Reading a nanobody interface with a YfcL family protein

The starting design is a nanobody that sets its three binding loops, CDR1 to CDR3, against helices and an adjoining loop of a YfcL family protein from Pseudidiomarina. All structures and binding effects here are computed, not measured.

Target: MKTAYTDPELEQLLERFNKALFETDPMNTCCQENDNYDEYERIAATAVNYMVKGASERDAIEKALVDSFDDLVTEDKVDQVFTASVMKN

Starting nanobody: QVQLVETGGGLVQPGGSLKLSCAASGSLSSYLRWGWYRQAPGKQRELVATMSFFGTTKSEDSVKGRFTISRDNAKNTVYLQMNSLKPEDTAVYYCNAGRGLRTPIEYWGQGTQVTVSS

Computed backbone of the complex, before any changes:
Amino acid sequence: MKTAYTDPELEQLLERFNKALFETDPMNTCCQENDNYDEYERIAATAVNYMVKGASERDAIEKALVDSFDDLVTEDKVDQVFTASVMKN
Amino acid sequence: QVQLVETGGGLVQPGGSLKLSCAASGSLSSYLRWGWYRQAPGKQRELVATMSFFGTTKSEDSVKGRFTISRDNAKNTVYLQMNSLKPEDTAVYYCNAGRGLRTPIEYWGQGTQVTVSS
Repeated sequence: MKTAYTDPELEQLLERFNKALFETDPMNTCCQENDNYDEYERIAATAVNYMVKGASERDAIEKALVDSFDDLVTEDKVDQVFTASVMKN
Repeated sequence: QVQLVETGGGLVQPGGSLKLSCAASGSLSSYLRWGWYRQAPGKQRELVATMSFFGTTKSEDSVKGRFTISRDNAKNTVYLQMNSLKPEDTAVYYCNAGRGLRTPIEYWGQGTQVTVSS
């Protein structure tokens, strides 16, 4: 079980999560249409922080999305982001 | 709409201490990184210390062991604790906050003067 992350590992996770969130756009922000790659950056960073605190990758993504979008987040949206994250790496 | 305001500068004797504050007009959770920079007369602005979103801090070699960056999210404030001050630390100190992974956006305060002299 990983209990510590290096700075390069944290940066890699952040980029991977940000890319997955941007590509799936689970909350329909039109980030791709607006070429706003950084639309989800705060959510991606929050998800990495949850992983540092011990959450699984899927749980971290879910918690970070719920923090910002509350009950608009569904399991299907979380699954789409998680699948995109793990398949792209 | 983002404002960063530095306070806590002043005149101090060599060996003394100061704590600089940087108050942000918005939530600190809106940024991915924070830093302190300084600019002495006739010199380029240089990095002093940084803090990542995840809490990792770094200080430049010239101030390592003497200066510490920290933050208080409840007060939306970033700090620079400066100990064992030397005359070469005399400068205007600037607070910096940033966001953006692909398109970085940086925000700067107006600066606060620190003067270390006998």

Numbering is sequential along each chain and follows no antibody scheme. The binder's Leu32, in CDR1, rests against target Glu41. In CDR2, Phe53 and Phe54 cover a patch formed by target Leu10, Ala45, Val48 and Asn49, while binder Thr56 and Lys58 engage target Asp7. In CDR3, Leu101 lies against target Leu14, Asn18 and Glu41, and backbone hydrogen bonds tie the stretch from Gly100 to Thr103 to target Asp38 and Glu41.

1. Q: Binder Phe54 touches target Leu10, Ala45, Val48 and Asn49, while binder Tyr31 and Gly98 have no steady contact. What does Tyr31Phe/Phe54Tyr/Gly98Gln do? A: Predicted affinity is higher, and this candidate becomes the running best. Tyr54 lies against target Asp7 and Leu10 and hydrogen-bonds to Glu11, while binder Phe53 gains target Leu14 and Val48. The added hydroxyl plausibly suits the patch's acidic rim, though the substitutions are not tested separately.

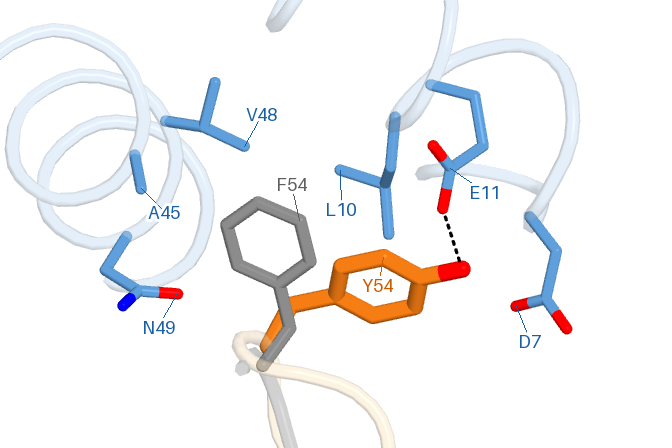
Phe54Tyr near target Asp7, Leu10 and Glu11, with the old side chain gray, the new one orange and target residues blue. Throughout, dashed lines are the polar contacts of just the one model drawn; only those that persist from model to model count as bonds in the text.

2. Q: How does Ser30Tyr/Tyr54Leu fare, given that Ser30 grazes target Glu41 and Arg42, and Tyr54 meets target Asp7, Leu10 and Glu11? A: It is predicted to be very damaging, and no reliable pose emerges. Leucine cannot keep the side-chain hydrogen bond to target Glu11, and tyrosine may be too bulky at position 30.

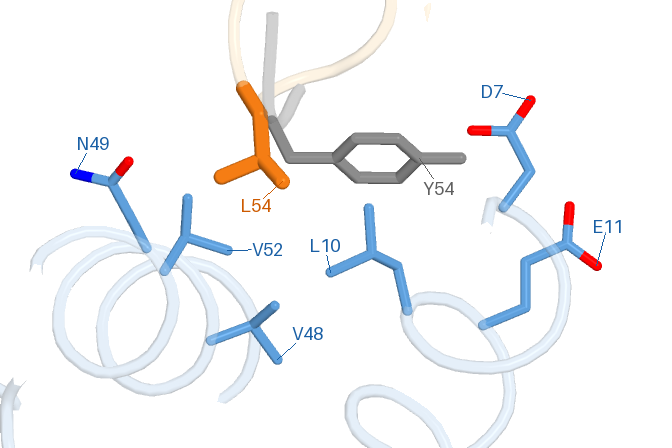
Tyr54Leu beside target Asp7, Leu10, Glu11 and Val48.

3. Q: Binder Arg33 forms a salt bridge with target Glu11, while binder Tyr54 and Thr56 hydrogen-bond to target Glu11 and Asp7, respectively. What follows from Arg33Lys/Tyr54Val/Thr56Val? A: Predicted affinity is about the same, so the running best stays. Lys33 has no steady partner, Val56 only brushes target Asp7, and Val54 nestles against target Leu10, Asn49 and Val52. New nonpolar contact may offset the lost polar bonds.

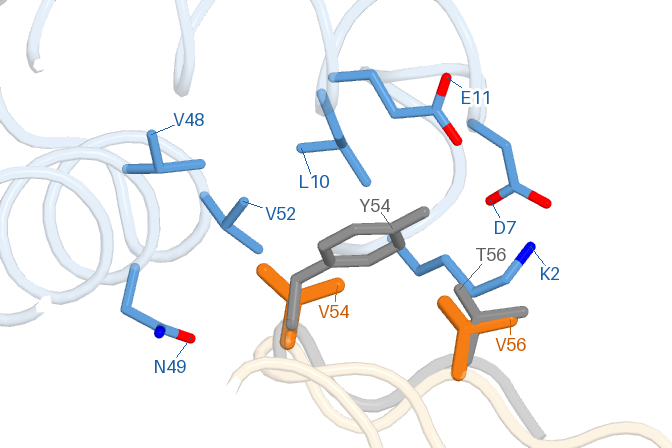
Tyr54Val/Thr56Val with target Asp7, Leu10, Glu11, Asn49 and Val52.

4. Q: Ser29Leu/Tyr54Ala replaces a serine that skims target Arg42 and the ring that meets target Asp7, Leu10 and Glu11. What is the effect? A: The pair is expected to help and is carried forward. Leu29 still only skims target Arg42, while Ala54 touches target Leu10, which binder Phe53 now also reaches. A small neighbor may let Phe53 settle better, although Leu29 could contribute too.

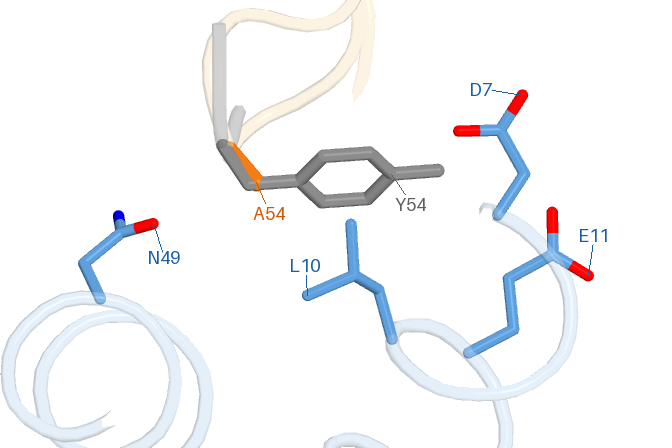
Tyr54Ala among target Asp7, Leu10, Glu11 and Asn49.

5. Q: Binder Phe53 covers target Leu10, Leu14, Ala45 and Val48, binder Ser27 grazes target Arg42, and binder Thr56 bonds to target Asp7. What about Ser27Glu/Phe53Asp/Thr56Leu? A: Predicted affinity is far lower, and the binder cannot be placed with confidence. Putting a carboxylate on a hydrophobic patch is a likely cause, since burying it means shedding water with no compensating partner.

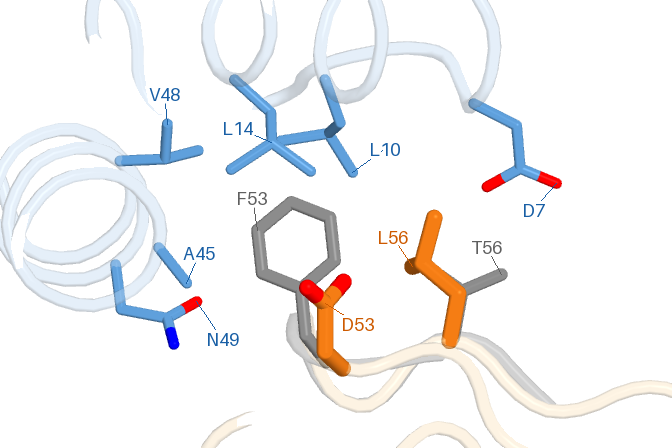
Phe53Asp/Thr56Leu, overlaid on the earlier pose, with target Asp7, Leu10, Leu14, Ala45 and Val48.

6. Q: Binder Ser27 and Ser30 lightly touch target Arg42, the latter also Glu41, and binder Ala54 meets target Leu10. How does Ser27Lys/Ser30His/Ala54Phe compare? A: It is expected to hurt greatly. Lys27 finds no steady partner, His30 leans on target Glu41 and Arg42, and Phe54 covers target Leu10 and Val48. Binder Phe53 loses target Leu10, Leu14 and its backbone bond to Asn49, suggesting that the adjacent rings compete for space.

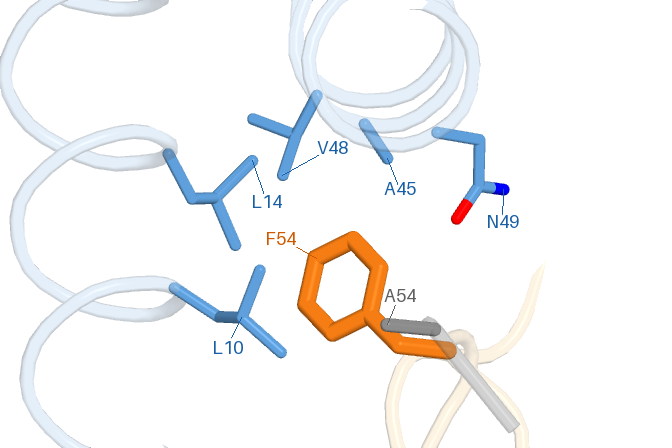
Ala54Phe alongside target Leu10, Leu14 and Val48.

7. Q: Binder Thr56 bonds to target Asp7, binder Gly100 to target Glu41, and binder Arg102 engages target Asp35, Tyr37 and Asp38. What comes of Thr56Ser/Gly100Ser/Arg102Lys? A: Predicted affinity falls steeply, with no dependable pose. CDR3 may need glycine's backbone freedom or arginine's broad, flat charged group, so even conservative substitutions can be costly.

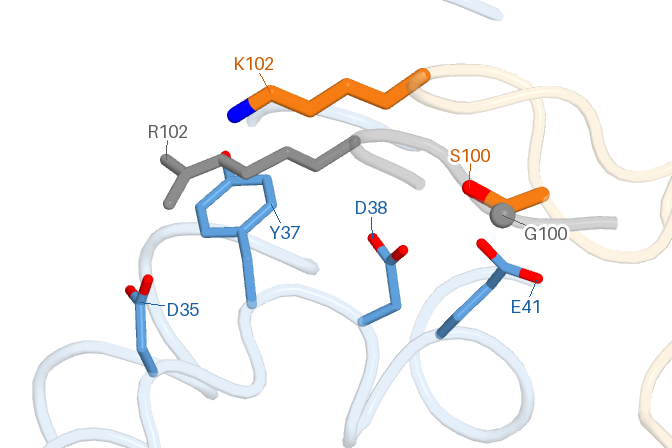
Gly100Ser/Arg102Lys, laid onto the earlier pose, near target Asp35, Tyr37, Asp38 and Glu41.

8. Q: Ser30Asn/Ala54Phe/Arg102Tyr alters the serine near target Glu41 and Arg42, the alanine on target Leu10 and the arginine paired with target Asp35. Where does that lead? A: The combination is predicted to be highly damaging. Asn30 hydrogen-bonds to target Arg42, and Tyr102 keeps target Tyr37 and Asp38 but lacks the salt bridge. Phe54 takes target Leu10, Leu14 and Val48 away from binder Phe53. Either loss could be responsible.

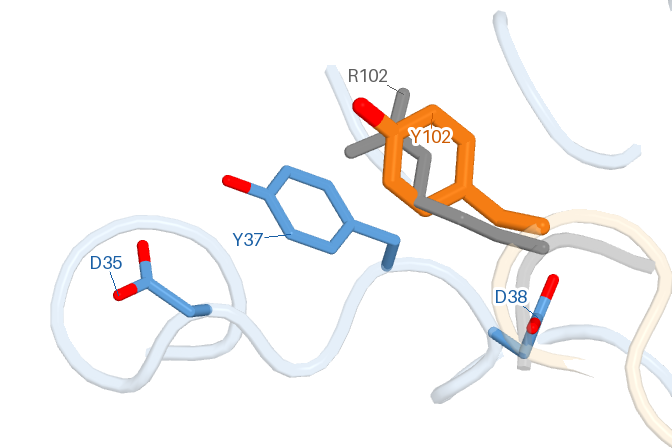
Arg102Tyr next to target Asp35, Tyr37 and Asp38.

9. Q: With binder Ser30 brushing target Glu41 and Arg42, and binder Thr56 bonded to target Asp7, what does Ser30Asn/Thr56Ser do? A: It is predicted to be advantageous and becomes the running best. Ser56 keeps the bond to target Asp7, and Asn30 adds one to target Arg42, the likelier source of the gain. These substitutions therefore probably did not drive the losses in candidates 7 and 8.

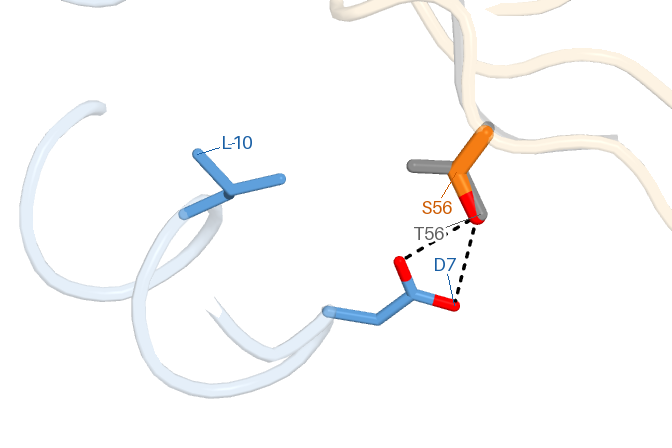
Thr56Ser beside target Asp7 and Leu10.

10. Q: Binder Leu32 touches target Leu14 and Glu41, binder Leu101 lies against target Leu14, Glu15 and Asn18, and binder Lys58 now has no steady contact. How does Leu32Arg/Lys58Arg/Leu101Phe fare? A: Predicted affinity is much lower, and no trustworthy pose is found. The leucines flank target Leu14, where a charge or a rigid ring may fit poorly despite the acidic surroundings.

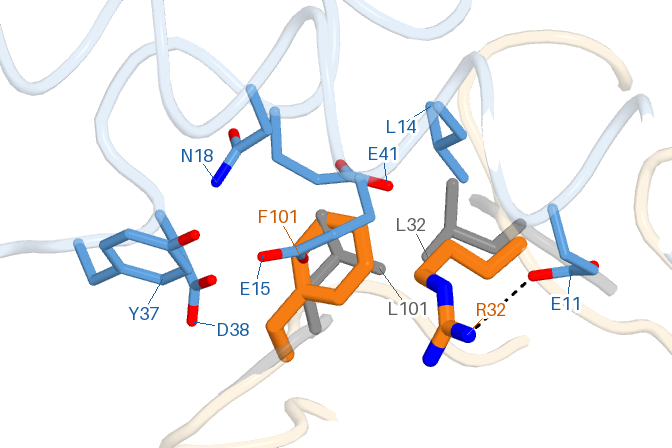
Leu32Arg/Leu101Phe with target Leu14, Glu15, Asn18 and Glu41.

11. Q: Binder Asn30 bonds to target Arg42, binder Arg99 grazes target Glu41, and binder Thr103 has a backbone bond to target Asp38. What about Asn30Gly/Arg99Glu/Thr103Ile? A: This candidate is expected to hurt. Ile103 keeps its backbone bond, but Gly30 makes only glancing contacts. Glu99 pairs with target Arg42 while sitting close to the like-charged Glu41, which loses its backbone bond with binder Leu101. Repulsion and lost bonds probably outweigh the new salt bridge.

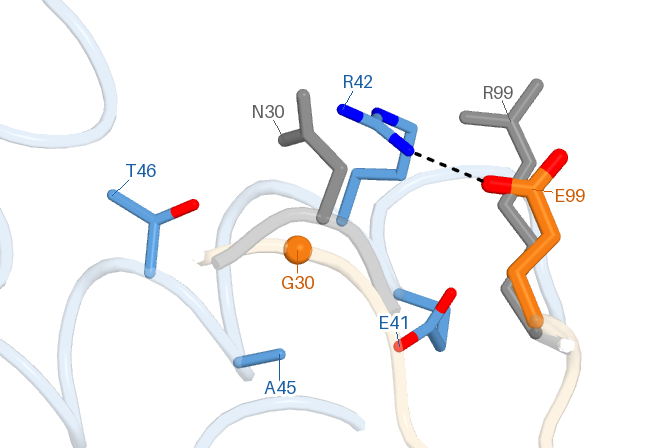
Asn30Gly/Arg99Glu near target Glu41 and Arg42, with the old binder laid onto the new pose.

12. Q: Binder Asn30 bonds to target Arg42, binder Ser52 has no steady contact, and binder Ala54 touches target Leu10. What results from Asn30Asp/Ser52Thr/Ala54Tyr? A: Predicted affinity is higher, making this the running best. Asp30 forms a salt bridge with target Arg42, while Thr52 still lacks a steady partner. Tyr54 spans target Asp7, Leu10 and Glu11 and hydrogen-bonds to the last, which also pairs with binder Arg33. Better polar matching at both sites may explain the gain.

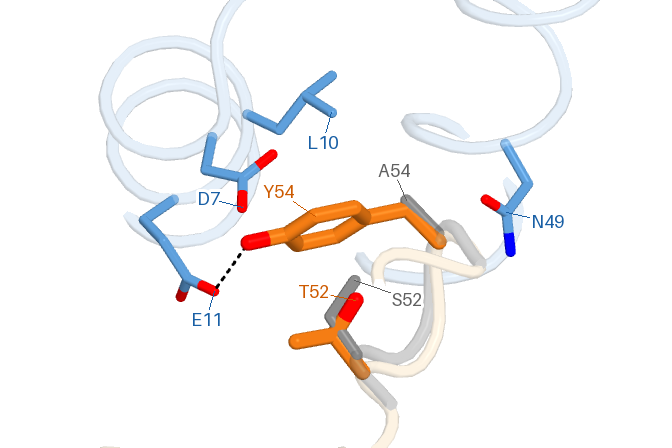
Ser52Thr/Ala54Tyr among target Asp7, Leu10, Glu11 and Asn49.

13. Q: Leu29Asp/Tyr54Phe changes the leucine resting on target Arg42 and the tyrosine bonded to target Glu11. What happens? A: Predicted affinity is lower. Asp29 hardly reaches target Arg42 despite its opposite charge, and Phe54 keeps the ring contacts without the hydrogen bond. This fits a useful role for the hydroxyl, though losing the leucine may matter as well.

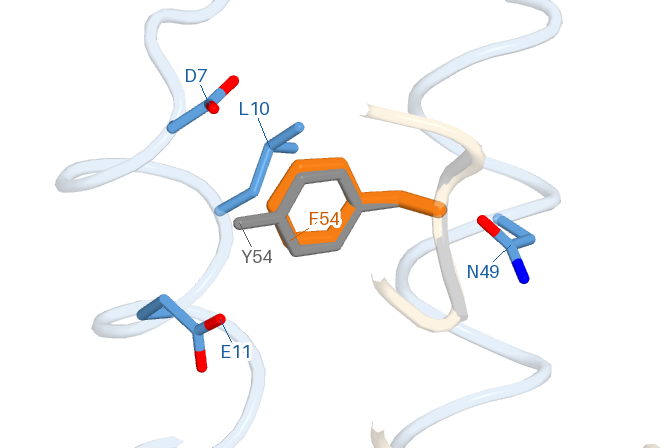
Tyr54Phe against target Asp7, Leu10 and Glu11.

14. Q: Binder Gly100 has a backbone bond to target Glu41, and binder Leu101 sits on target Leu14 and Asn18, with backbone bonds to Asp38 and Glu41. How does Gly100Ser/Leu101Tyr compare? A: It is predicted to be severely damaging, leaving the pose uncertain. Added bulk may keep CDR3 from approaching closely enough to make those bonds.

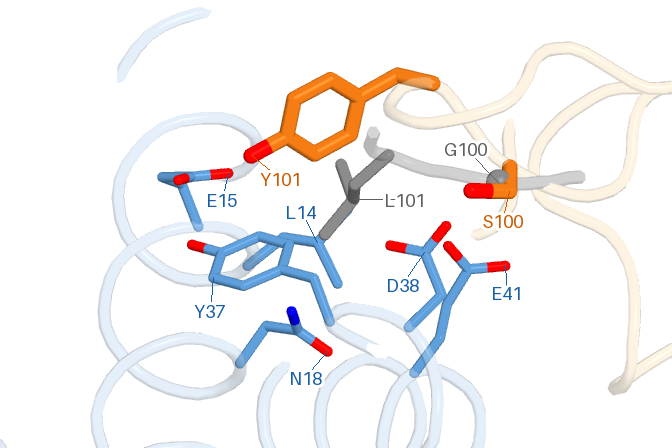
Gly100Ser/Leu101Tyr, superimposed on the earlier pose, with target Leu14, Asn18, Asp38 and Glu41.

15. Q: Binder Leu32 and Leu101 share target Leu14, while binder Arg102 lies on target Tyr37. What does Leu32His/Leu101Tyr/Arg102Val bring? A: It is expected to hurt badly, and no convincing pose appears. Disturbed packing around target Leu14 and Tyr37 is plausible, but no single substitution can be blamed.

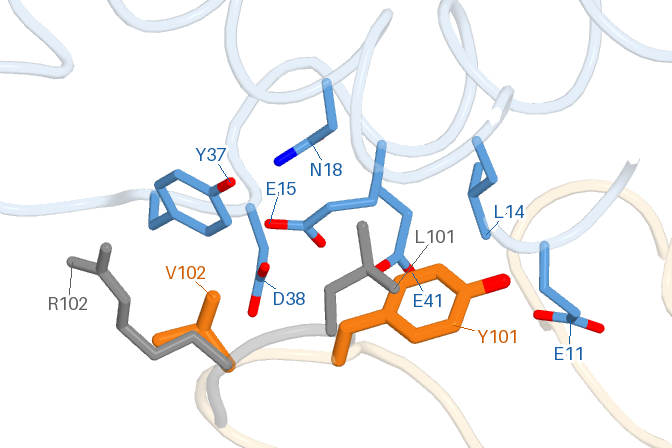
Leu101Tyr/Arg102Val, placed on the earlier pose, near target Leu14, Asn18, Tyr37 and Asp38.

16. Q: Binder Leu29 touches target Arg42, and binder Arg102 meets target Tyr37 with a backbone bond to Asp38. What follows from Leu29Trp/Arg102Phe? A: Predicted affinity drops sharply. The binder shifts, Trp29 merely brushes target Arg42 and Asn49, and Phe102 keeps target Tyr37 but loses the bond to Asp38. Either ring could be pushing the loops out of position.

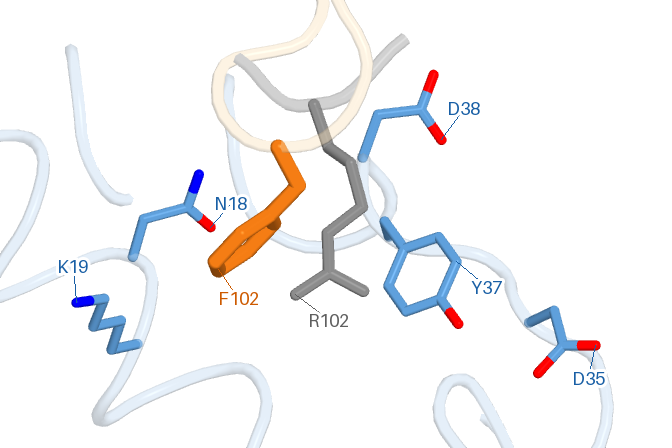
Arg102Phe beside target Asp35, Tyr37 and Asp38.

17. Q: Leu29Trp/Leu101Lys replaces the leucine on target Arg42 and the one on target Leu14 and Asn18. What is the effect? A: The pair is predicted to be strongly damaging. Trp29 rests on target Arg42, and Lys101 keeps the backbone bonds but leaves target Leu14 and Asn18 to pair with Glu11. A salt bridge may be poor payment for lost hydrophobic packing, although tryptophan could also carry a cost.

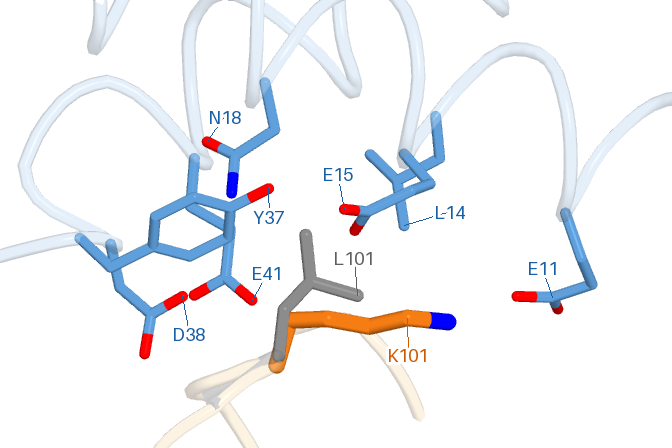
Leu101Lys with target Glu11, Leu14, Asn18, Asp38 and Glu41.

The best design overall is candidate 12, whose modelled interface is confident and whose predicted affinity is far higher than at the start. Built through candidates 1, 4, 9 and 12, it carries Ser29Leu/Ser30Asp/Tyr31Phe/Ser52Thr/Phe54Tyr/Thr56Ser/Gly98Gln.

Final nanobody: QVQLVETGGGLVQPGGSLKLSCAASGSLLDFLRWGWYRQAPGKQRELVATMTFYGSTKSEDSVKGRFTISRDNAKNTVYLQMNSLKPEDTAVYYCNAQRGLRTPIEYWGQGTQVTVSS

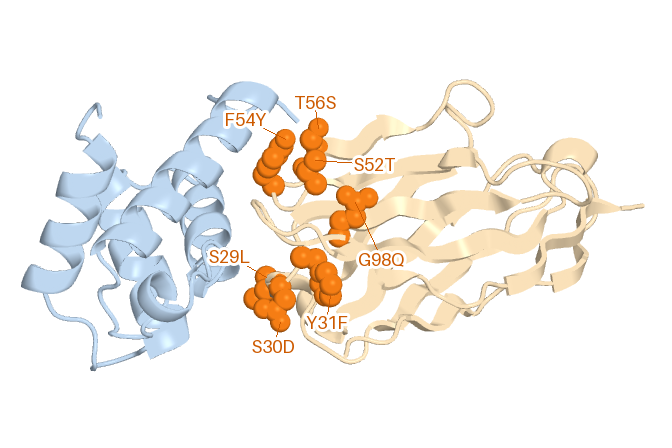
The whole final complex, with the target pale blue, the binder pale orange and side chains that differ from the start as orange spheres.

Against this target, the predictions favor a hydrophobic center with a matched polar rim, although substitutions come in groups and individual roles remain inferences. At the center, binder Leu32, Phe53 and Leu101 gather around target Leu14, with the phenyl ring extending to target Ala45 and Val48. Beside them, CDR3 makes backbone bonds to target Asp38 and Glu41, and does best with Gly100 and Arg102 retained.

At the rim, the predictions favor aspartate or asparagine at binder position 30 and leucine at 29, all facing target Arg42, and a small hydroxyl side chain at binder position 56 for target Asp7. Binder position 54 accepts alanine or valine, while the best design uses tyrosine, which joins binder Arg33 in engaging target Glu11. The predictions disfavor charged residues in the hydrophobic center, aromatic rings at binder positions 29, 30, 101 and 102, an acid close to target Glu41, and phenylalanine at binder position 54, which lacks the hydroxyl and may displace its neighbor Phe53.